Q: The target is a phosphoserine aminotransferase from Gammaproteobacteria, possibly just one domain of it, and the binder is an 88-residue minibinder.

Target sequence: MKALGGVDAIEKINKTKAALLYKAIDDNPFYYNNVALENRSSMNVPFWLTNEALNSEFLSAAQDQGLMALKGHRIVGGMRASIYNAMPLEGVEALVRFMNEFAQQHA

Starting design: SAKAIVYFVNKFEYSVERAVERDELTEEDIEEKVAAFREELYRVIMETDLTPEEKSIALEEFYEDLEEFKNNMMFFARLRAEERAAAQ

Predicted starting complex, target first:
């Protein structure tokens, strides 16, 4: 059965989610990810706040909006979004909106 | 630095993702590539100046990520194999 256009359609949705999040990171000086553009994973998206003093506030504010599990690995710090299969497109859109609003509030 | 480990893993993941998208890897191929990379990642982490406890934590966290990544890639490889079989 060819429901939803098969595996290519699933991959296209995952690429769309990744593109939205990486654009939100790249277009905003409050955030960064130094991985070469052509080597970025579609599944696990690391990013860092340029002002690390805001990390705890970022995580707390995100959690208040239902955006969970963004804390990066303990030895690395920063943030990590797992957007593959587990997060619908609407969830990535909410995360991007939050990131833009958070950056504006601390501009 | 610890961020370098993240970048090292991301580069590997990207290469596998592209190969799976191009229908170039079987589930067995993915298993082998991830197993080989786990060995390489071990050496990279052990060569850092992290403390022994930090190295243990890093191995646990990144190995968990790699297992999840492997399962996702094998899922897509299986779907592509099923589509090829149906097209024949």
């Amino acid at each position: 059965m060819k429901a939803l256009g098969g595996v290519d359609a699933i991959e296209k949705i995952n690429k769309t989610k990744a593109a939205l999040l990486y654009k939100a990171i790249d277009d905003n000086p409050f955030y960064y990810n130094n991985v070469a553009l052509e080597n970025r994973s579609s599944m696990n998206v690391p990013f860092w706040l340029t002002n690390e003093a805001l990390n705890s506030e970022f995580l707390s504010a995100a959690q208040d909006q239902g955006l969970m599990a963004l804390k990066g690995h303990r030895i690395v710090g920063g943030m990590r979004a797992s957007i593959y299969n587990a997060m619908p497109l609407e969830g990535v859109e909410a995360l991007v909106r939050f990131m833009n609003e958070f950056a504006q509030q601390h501009a | 630095s610890a961020k370098a480990i993240v970048y090292f893993v991301n580069k590997f993941e990207y290469s596998v993702e592209r190969a799976v998208e191009r229908d170039e890897l079987t589930e067995e191929d993915i298993e082998e590539k991830v197993a080989a990379f786990r060995e390489e990642l071990y050496r990279v982490i052990m060569e850092t100046d992290l403390t022994p406890e930090e190295k243990s934590i890093a191995l646990e966290e990144f190995y968990e990520d790699l297992e999840e990544f492997k399962n996702n890639m094998m899922f897509f490889a299986r779907l592509r194999a099923e589509e090829r079989a149906a097209a024949q």

How does this design sit on the target?

A: The structures and binding effects here all come from prediction rather than measurement, so treat them as plausible estimates. Binder helix 1 runs past target V76, W48 and P46 to the loop spanning E38 to S42. Helix 3 starts beside target H73, R74 and I75, crosses M43 and Y84, and reaches the target helix bearing V7 and E11.

Q: What does the binder mutation E68P do?

A: It is predicted to stabilize the complex and becomes the current lead. E68, in helix 3, has no lasting contact with the target, while proline just grazes target Y84. Binder E13 also gains packing against target N44. Proline usually disrupts helices, so a local change of shape may be involved, but these small contacts do not explain the gain.

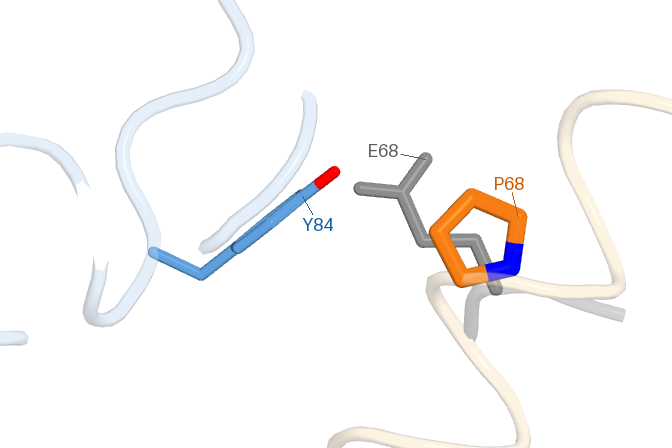
E68P beside target Y84, with the old side chain gray, the new one orange and target residues blue. Each close-up shows one of several predicted models, with close polar atoms joined by dashes; the description keeps to bonds found in a majority of the models.

Q: What about E13N, in helix 1?

A: Predicted stability is about the same, so E13 stays. Glutamate hydrogen-bonds to target N44 and packs against it. The shorter, neutral asparagine keeps only the hydrogen bond, which suggests that the charge and extra packing matter little.

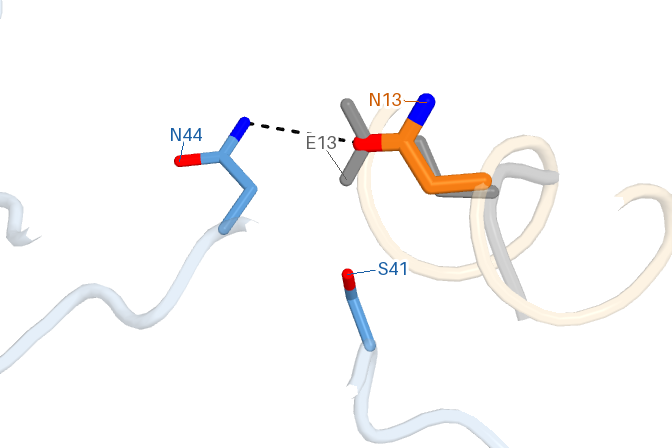
E13N with target S41 and N44.

Q: And L79M, toward the end of helix 3?

A: The design is expected to be neither a stronger nor a weaker binder, and L79 remains. Both side chains rest against target V7, which seems to accept either hydrophobic partner.

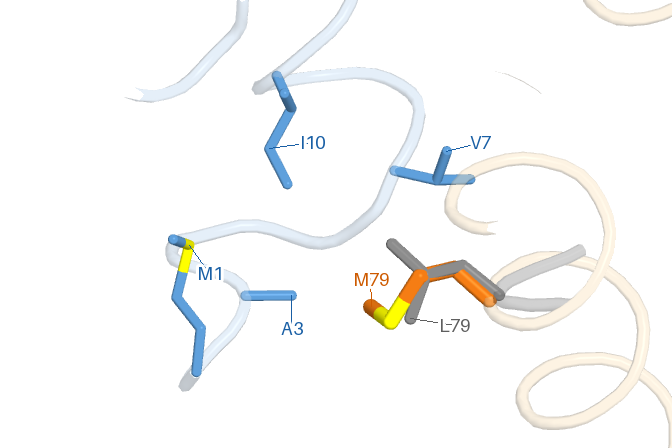
L79M with target M1, A3, V7 and I10.

Q: How does E17K fare in helix 1?

A: It is predicted to destabilize the complex severely and is dropped. Glutamate packs on target S41 and hydrogen-bonds to S41 and S42, including the S42 backbone. Lysine merely lies against S42, probably because its amine cannot accept hydrogen bonds as a carboxylate does. Elsewhere on the helix, binder Y7 and N10 lose their packing on target W48 and P46, respectively, and binder E13 loses its bond to target N44.

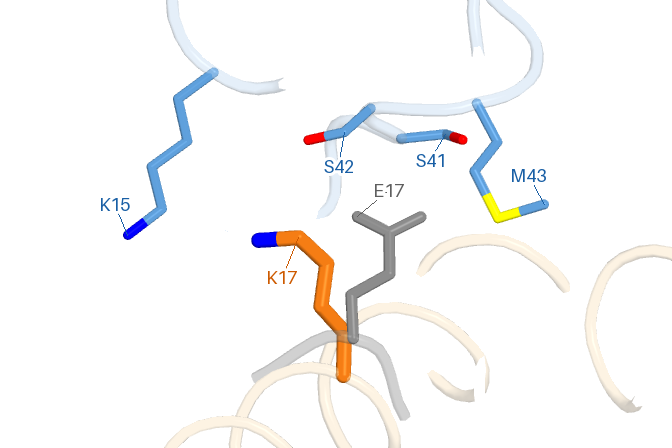
E17K with target K15, S41, S42 and M43.

Q: What happens with K11A on the same helix?

A: Predicted stability hardly moves, and the current lead keeps K11. Alanine still touches target N39, as lysine does, so the long charged side chain appears to add little.

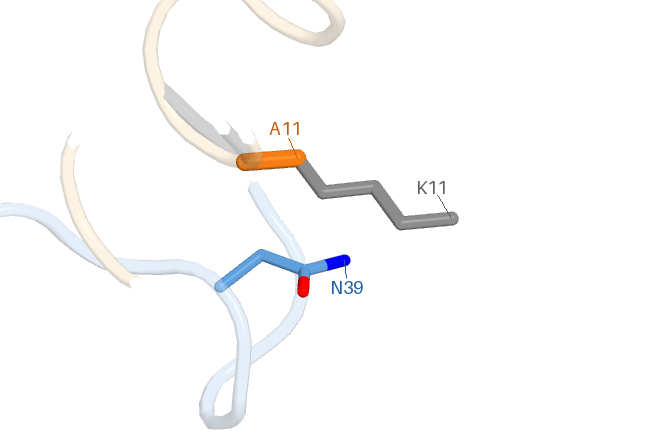
K11A beside target N39.

Q: And E54D, early in helix 3?

A: No real change in binding is expected, so E54 stays. Both acids pack against target I75, and that contact evidently tolerates a side chain one carbon shorter.

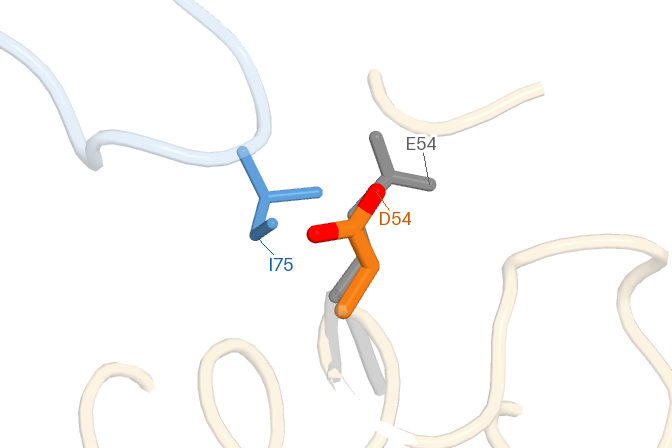
E54D beside target I75.

Q: What does Y14H do in helix 1?

A: This design is expected to be a stronger binder, and the current lead now carries E68P+Y14H. Tyrosine lies against target E38, N39 and R40. Histidine keeps that packing and adds hydrogen bonds to the backbone of E38 and R40. Its compact ring, with nitrogens that can donate or accept, seems well matched to the loop's exposed backbone.

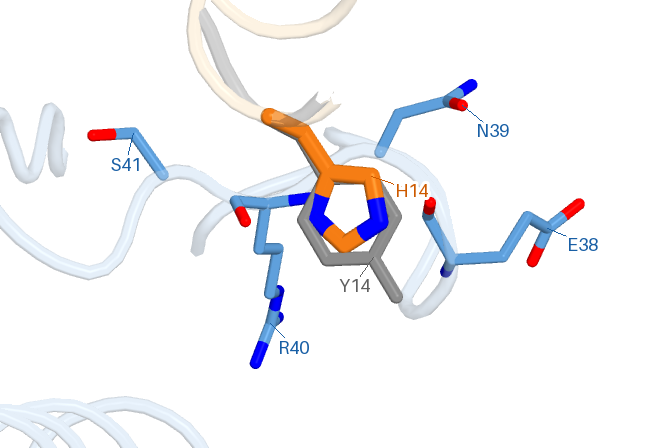
Y14H with target E38, N39, R40 and S41.

Q: What about Y42S, in helix 2?

A: It is predicted neither to stabilize nor to destabilize the complex, and Y42 is kept. Neither residue makes a sustained contact with the target. Binder E17 picks up packing on target S42, with no evident benefit.

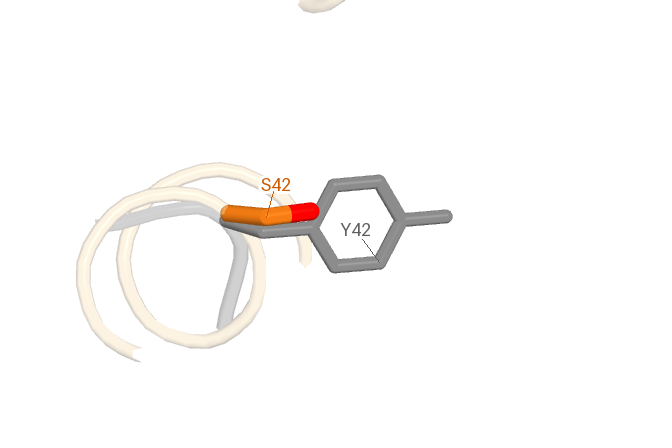
Y42S, with no target residue near enough to be drawn.

Q: How does N10Q in helix 1 turn out?

A: The prediction is a more stable complex, so the current lead becomes E68P+Y14H+N10Q. Asparagine packs against target V35 and P46. Glutamine retains both, also touches target S41, and hydrogen-bonds to the backbone of S41 and N44. The extra carbon probably brings the amide within reach of those groups.

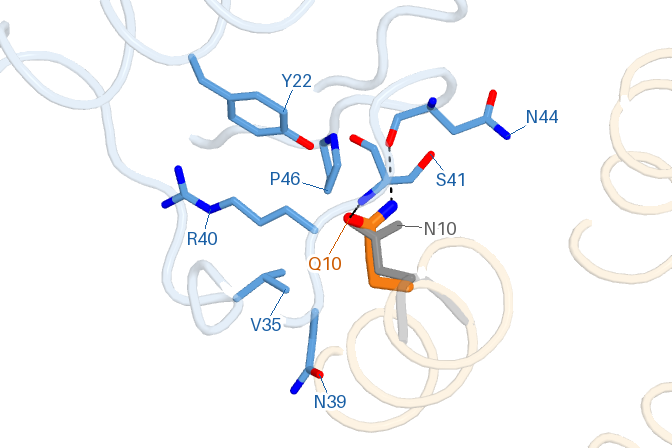
N10Q with target Y22, V35, N39, R40, S41, N44 and P46.

Q: And binder R80H, in helix 3?

A: Expected binding is about as strong as before, so arginine stays. It packs on target V7 and forms salt bridges with target D8 and E11. Histidine keeps the packing and hydrogen-bonds to E11, giving up the salt bridges at no apparent cost.

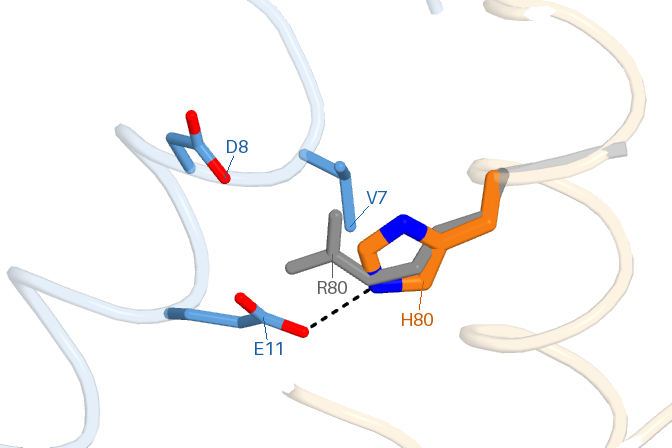
Binder R80H with target V7, D8 and E11.

Q: What does V6S do near the start of helix 1?

A: The result is expected to be a far weaker binder and is discarded. Valine sits against target P46 and V76, whereas serine only brushes these and target W48. A small polar side chain probably leaves this hydrophobic patch poorly filled. Binder I57 and D65 also lose packing on target I75 and R80, respectively. New contacts, including a salt bridge from binder E60 to target R74, do not compensate.

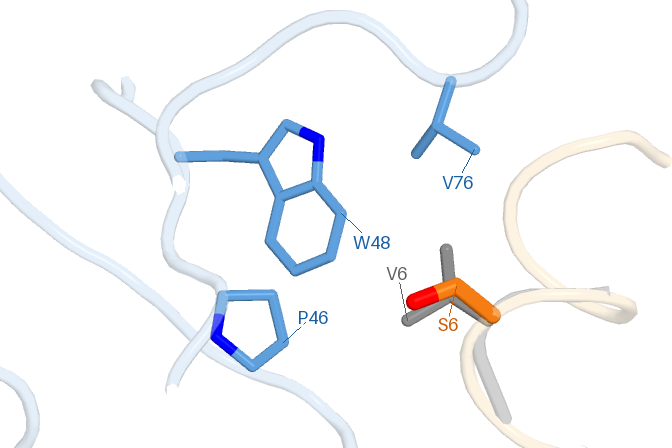
V6S with target P46, W48 and V76.

Q: What about binder R80Y?

A: The complex is predicted to be about equally stable, and the current lead stands. Tyrosine loses arginine's salt bridges but packs against target V7 and E11 and hydrogen-bonds to E11. Binder F75 also comes to touch target N85. The exchange looks roughly even.

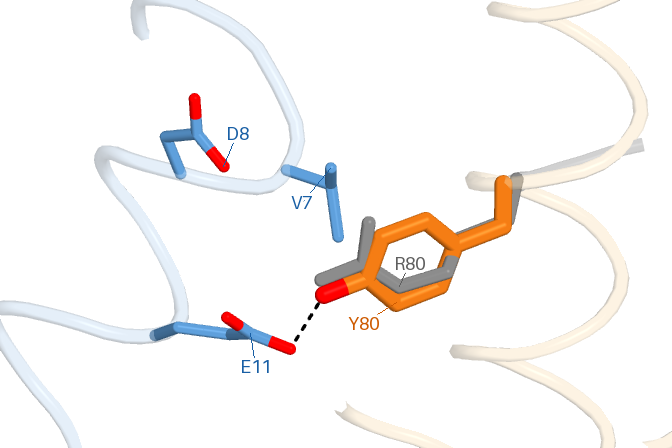
Binder R80Y with target V7, D8 and E11.

Q: And D65E, in the middle of helix 3?

A: It leaves predicted stability essentially unchanged, so D65 remains. Aspartate hydrogen-bonds to target H73, forms a salt bridge with target R80 and packs on both. The longer glutamate keeps the H73 bond but trades R80 for packing and a hydrogen bond with target N44. Other contacts shift too: binder E61 bonds to the backbone of target I75, while binder I57 loses its packing there.

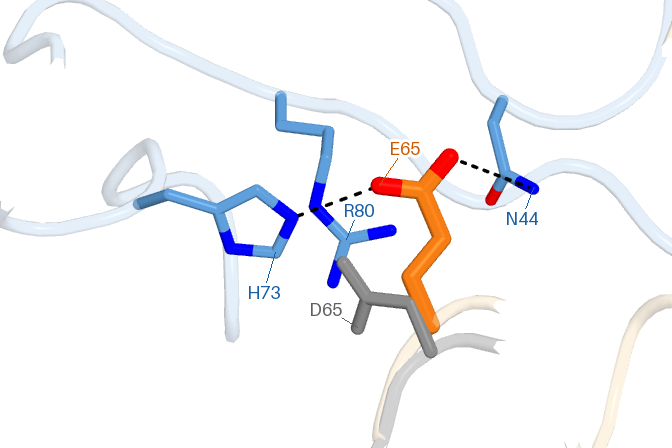
D65E with target N44, H73 and R80.

Q: How does H14Y fare with Q10 in place?

A: It is predicted to destabilize the complex, so histidine is retained. Tyrosine still packs against target E38, N39 and R40, but the backbone hydrogen bonds disappear, and a new bond from binder E13 to target S41 does not make up for them. This reversal supports the idea that those backbone bonds give histidine its advantage.

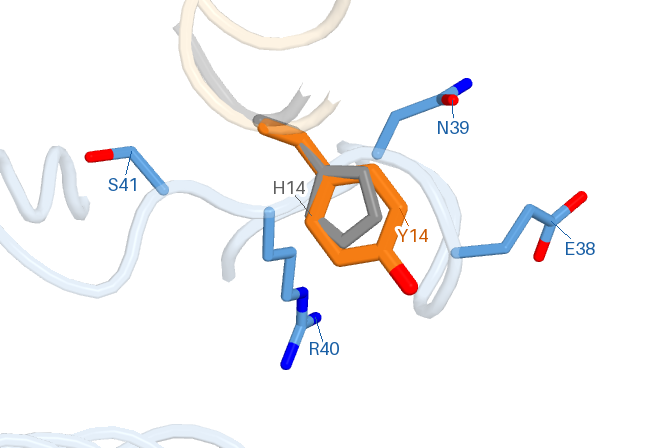
H14Y with target E38, N39, R40 and S41.

Q: What happens with N72Q in helix 3?

A: A binder of similar strength is expected, and N72 stays. In the current lead, asparagine rests on target Y84. Glutamine also reaches target M43 and N85, but binder F76 loses its own contact with N85, so the changes may cancel.

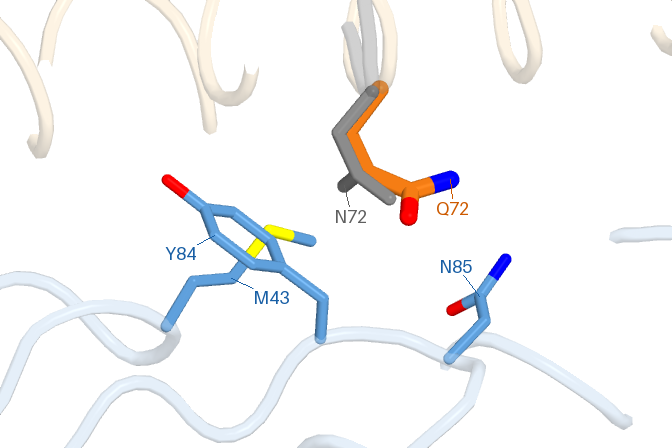
N72Q with target M43, Y84 and N85.

Q: And binder R80W?

A: Predicted stability is much the same, so it is not adopted. Tryptophan keeps only the packing on target V7, with no salt bridge or hydrogen bond to D8 or E11. Every residue tried here touches V7, which suggests that the polar contacts are dispensable.

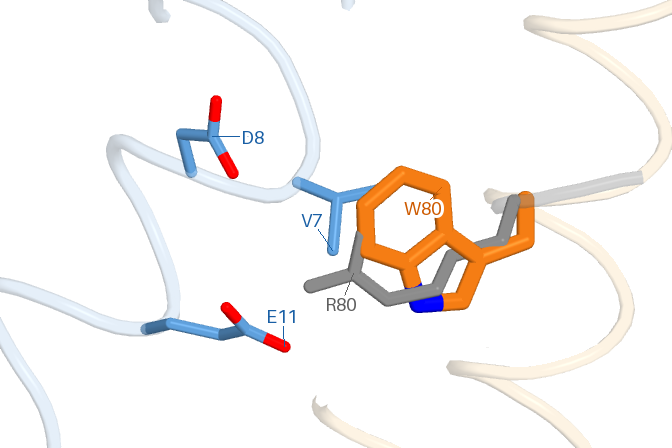
Binder R80W with target V7, D8 and E11.

Q: What does E21F do in helix 1?

A: The design is expected to bind about as well as the current lead, which keeps E21. Glutamate forms a salt bridge with target K15 but sits against the like-charged target E11. Phenylalanine removes both attraction and repulsion and packs on target V7, E11 and M43. Meanwhile binder F76 loses contact with V7 and E11, and binder P68 with target Y84, so gains and losses plausibly balance.

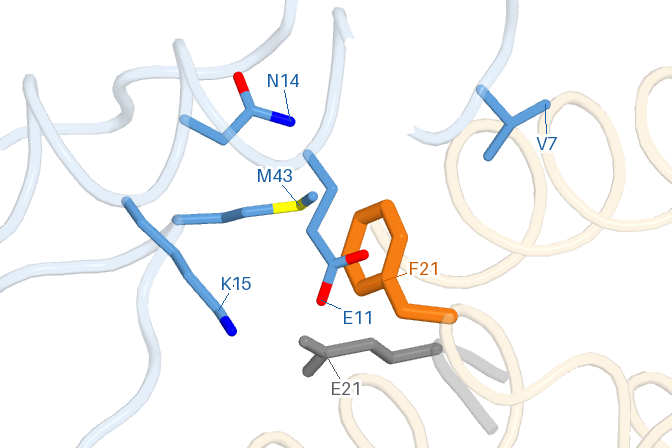
E21F with target V7, E11, N14, K15 and M43.

Q: Which design is best overall?

A: The one carrying N10Q+Y14H+E68P. It is expected to be a much stronger binder than the starting design, and its interface is predicted with confidence.

Final design: SAKAIVYFVQKFEHSVERAVERDELTEEDIEEKVAAFREELYRVIMETDLTPEEKSIALEEFYEDLEPFKNNMMFFARLRAEERAAAQ

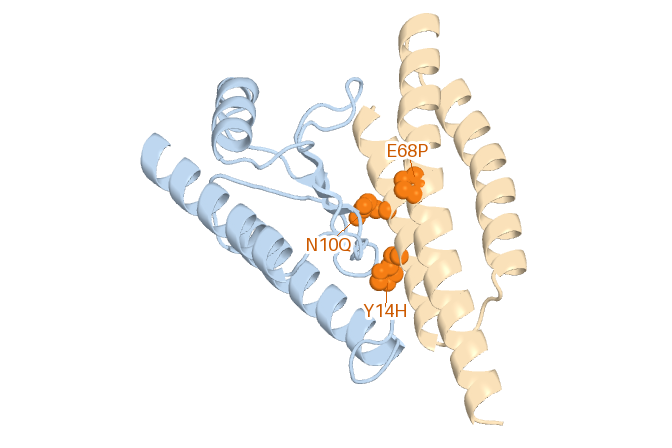
The whole final complex, with the target pale blue, the binder pale orange and the side chains that differ from the start as orange spheres.

Q: So what does this target want from a binder?

A: The predictions favor a helix 1 that combines hydrophobic packing with well-placed hydrogen bonds. Binder position 6 needs a nonpolar side chain such as valine against target P46 and V76. Along the target stretch from E38 to N44, glutamine at binder position 10 and histidine at 14 reach the backbone, while glutamate at 17 engages S41 and S42.

In helix 3, the predictions favor proline at 68, for unclear reasons. Binder E61 pairs with target R74, and binder F62 and F76 cover the patches around target V76 and V7, though no step tests these residues. Binder positions 11, 13, 21, 42, 54, 65, 72, 79 and 80 tolerate the mutations tried without a predicted gain, so extra packing or a salt bridge does not automatically help.

The models disfavor tyrosine at binder position 14 and, most sharply, serine at 6 and lysine at 17.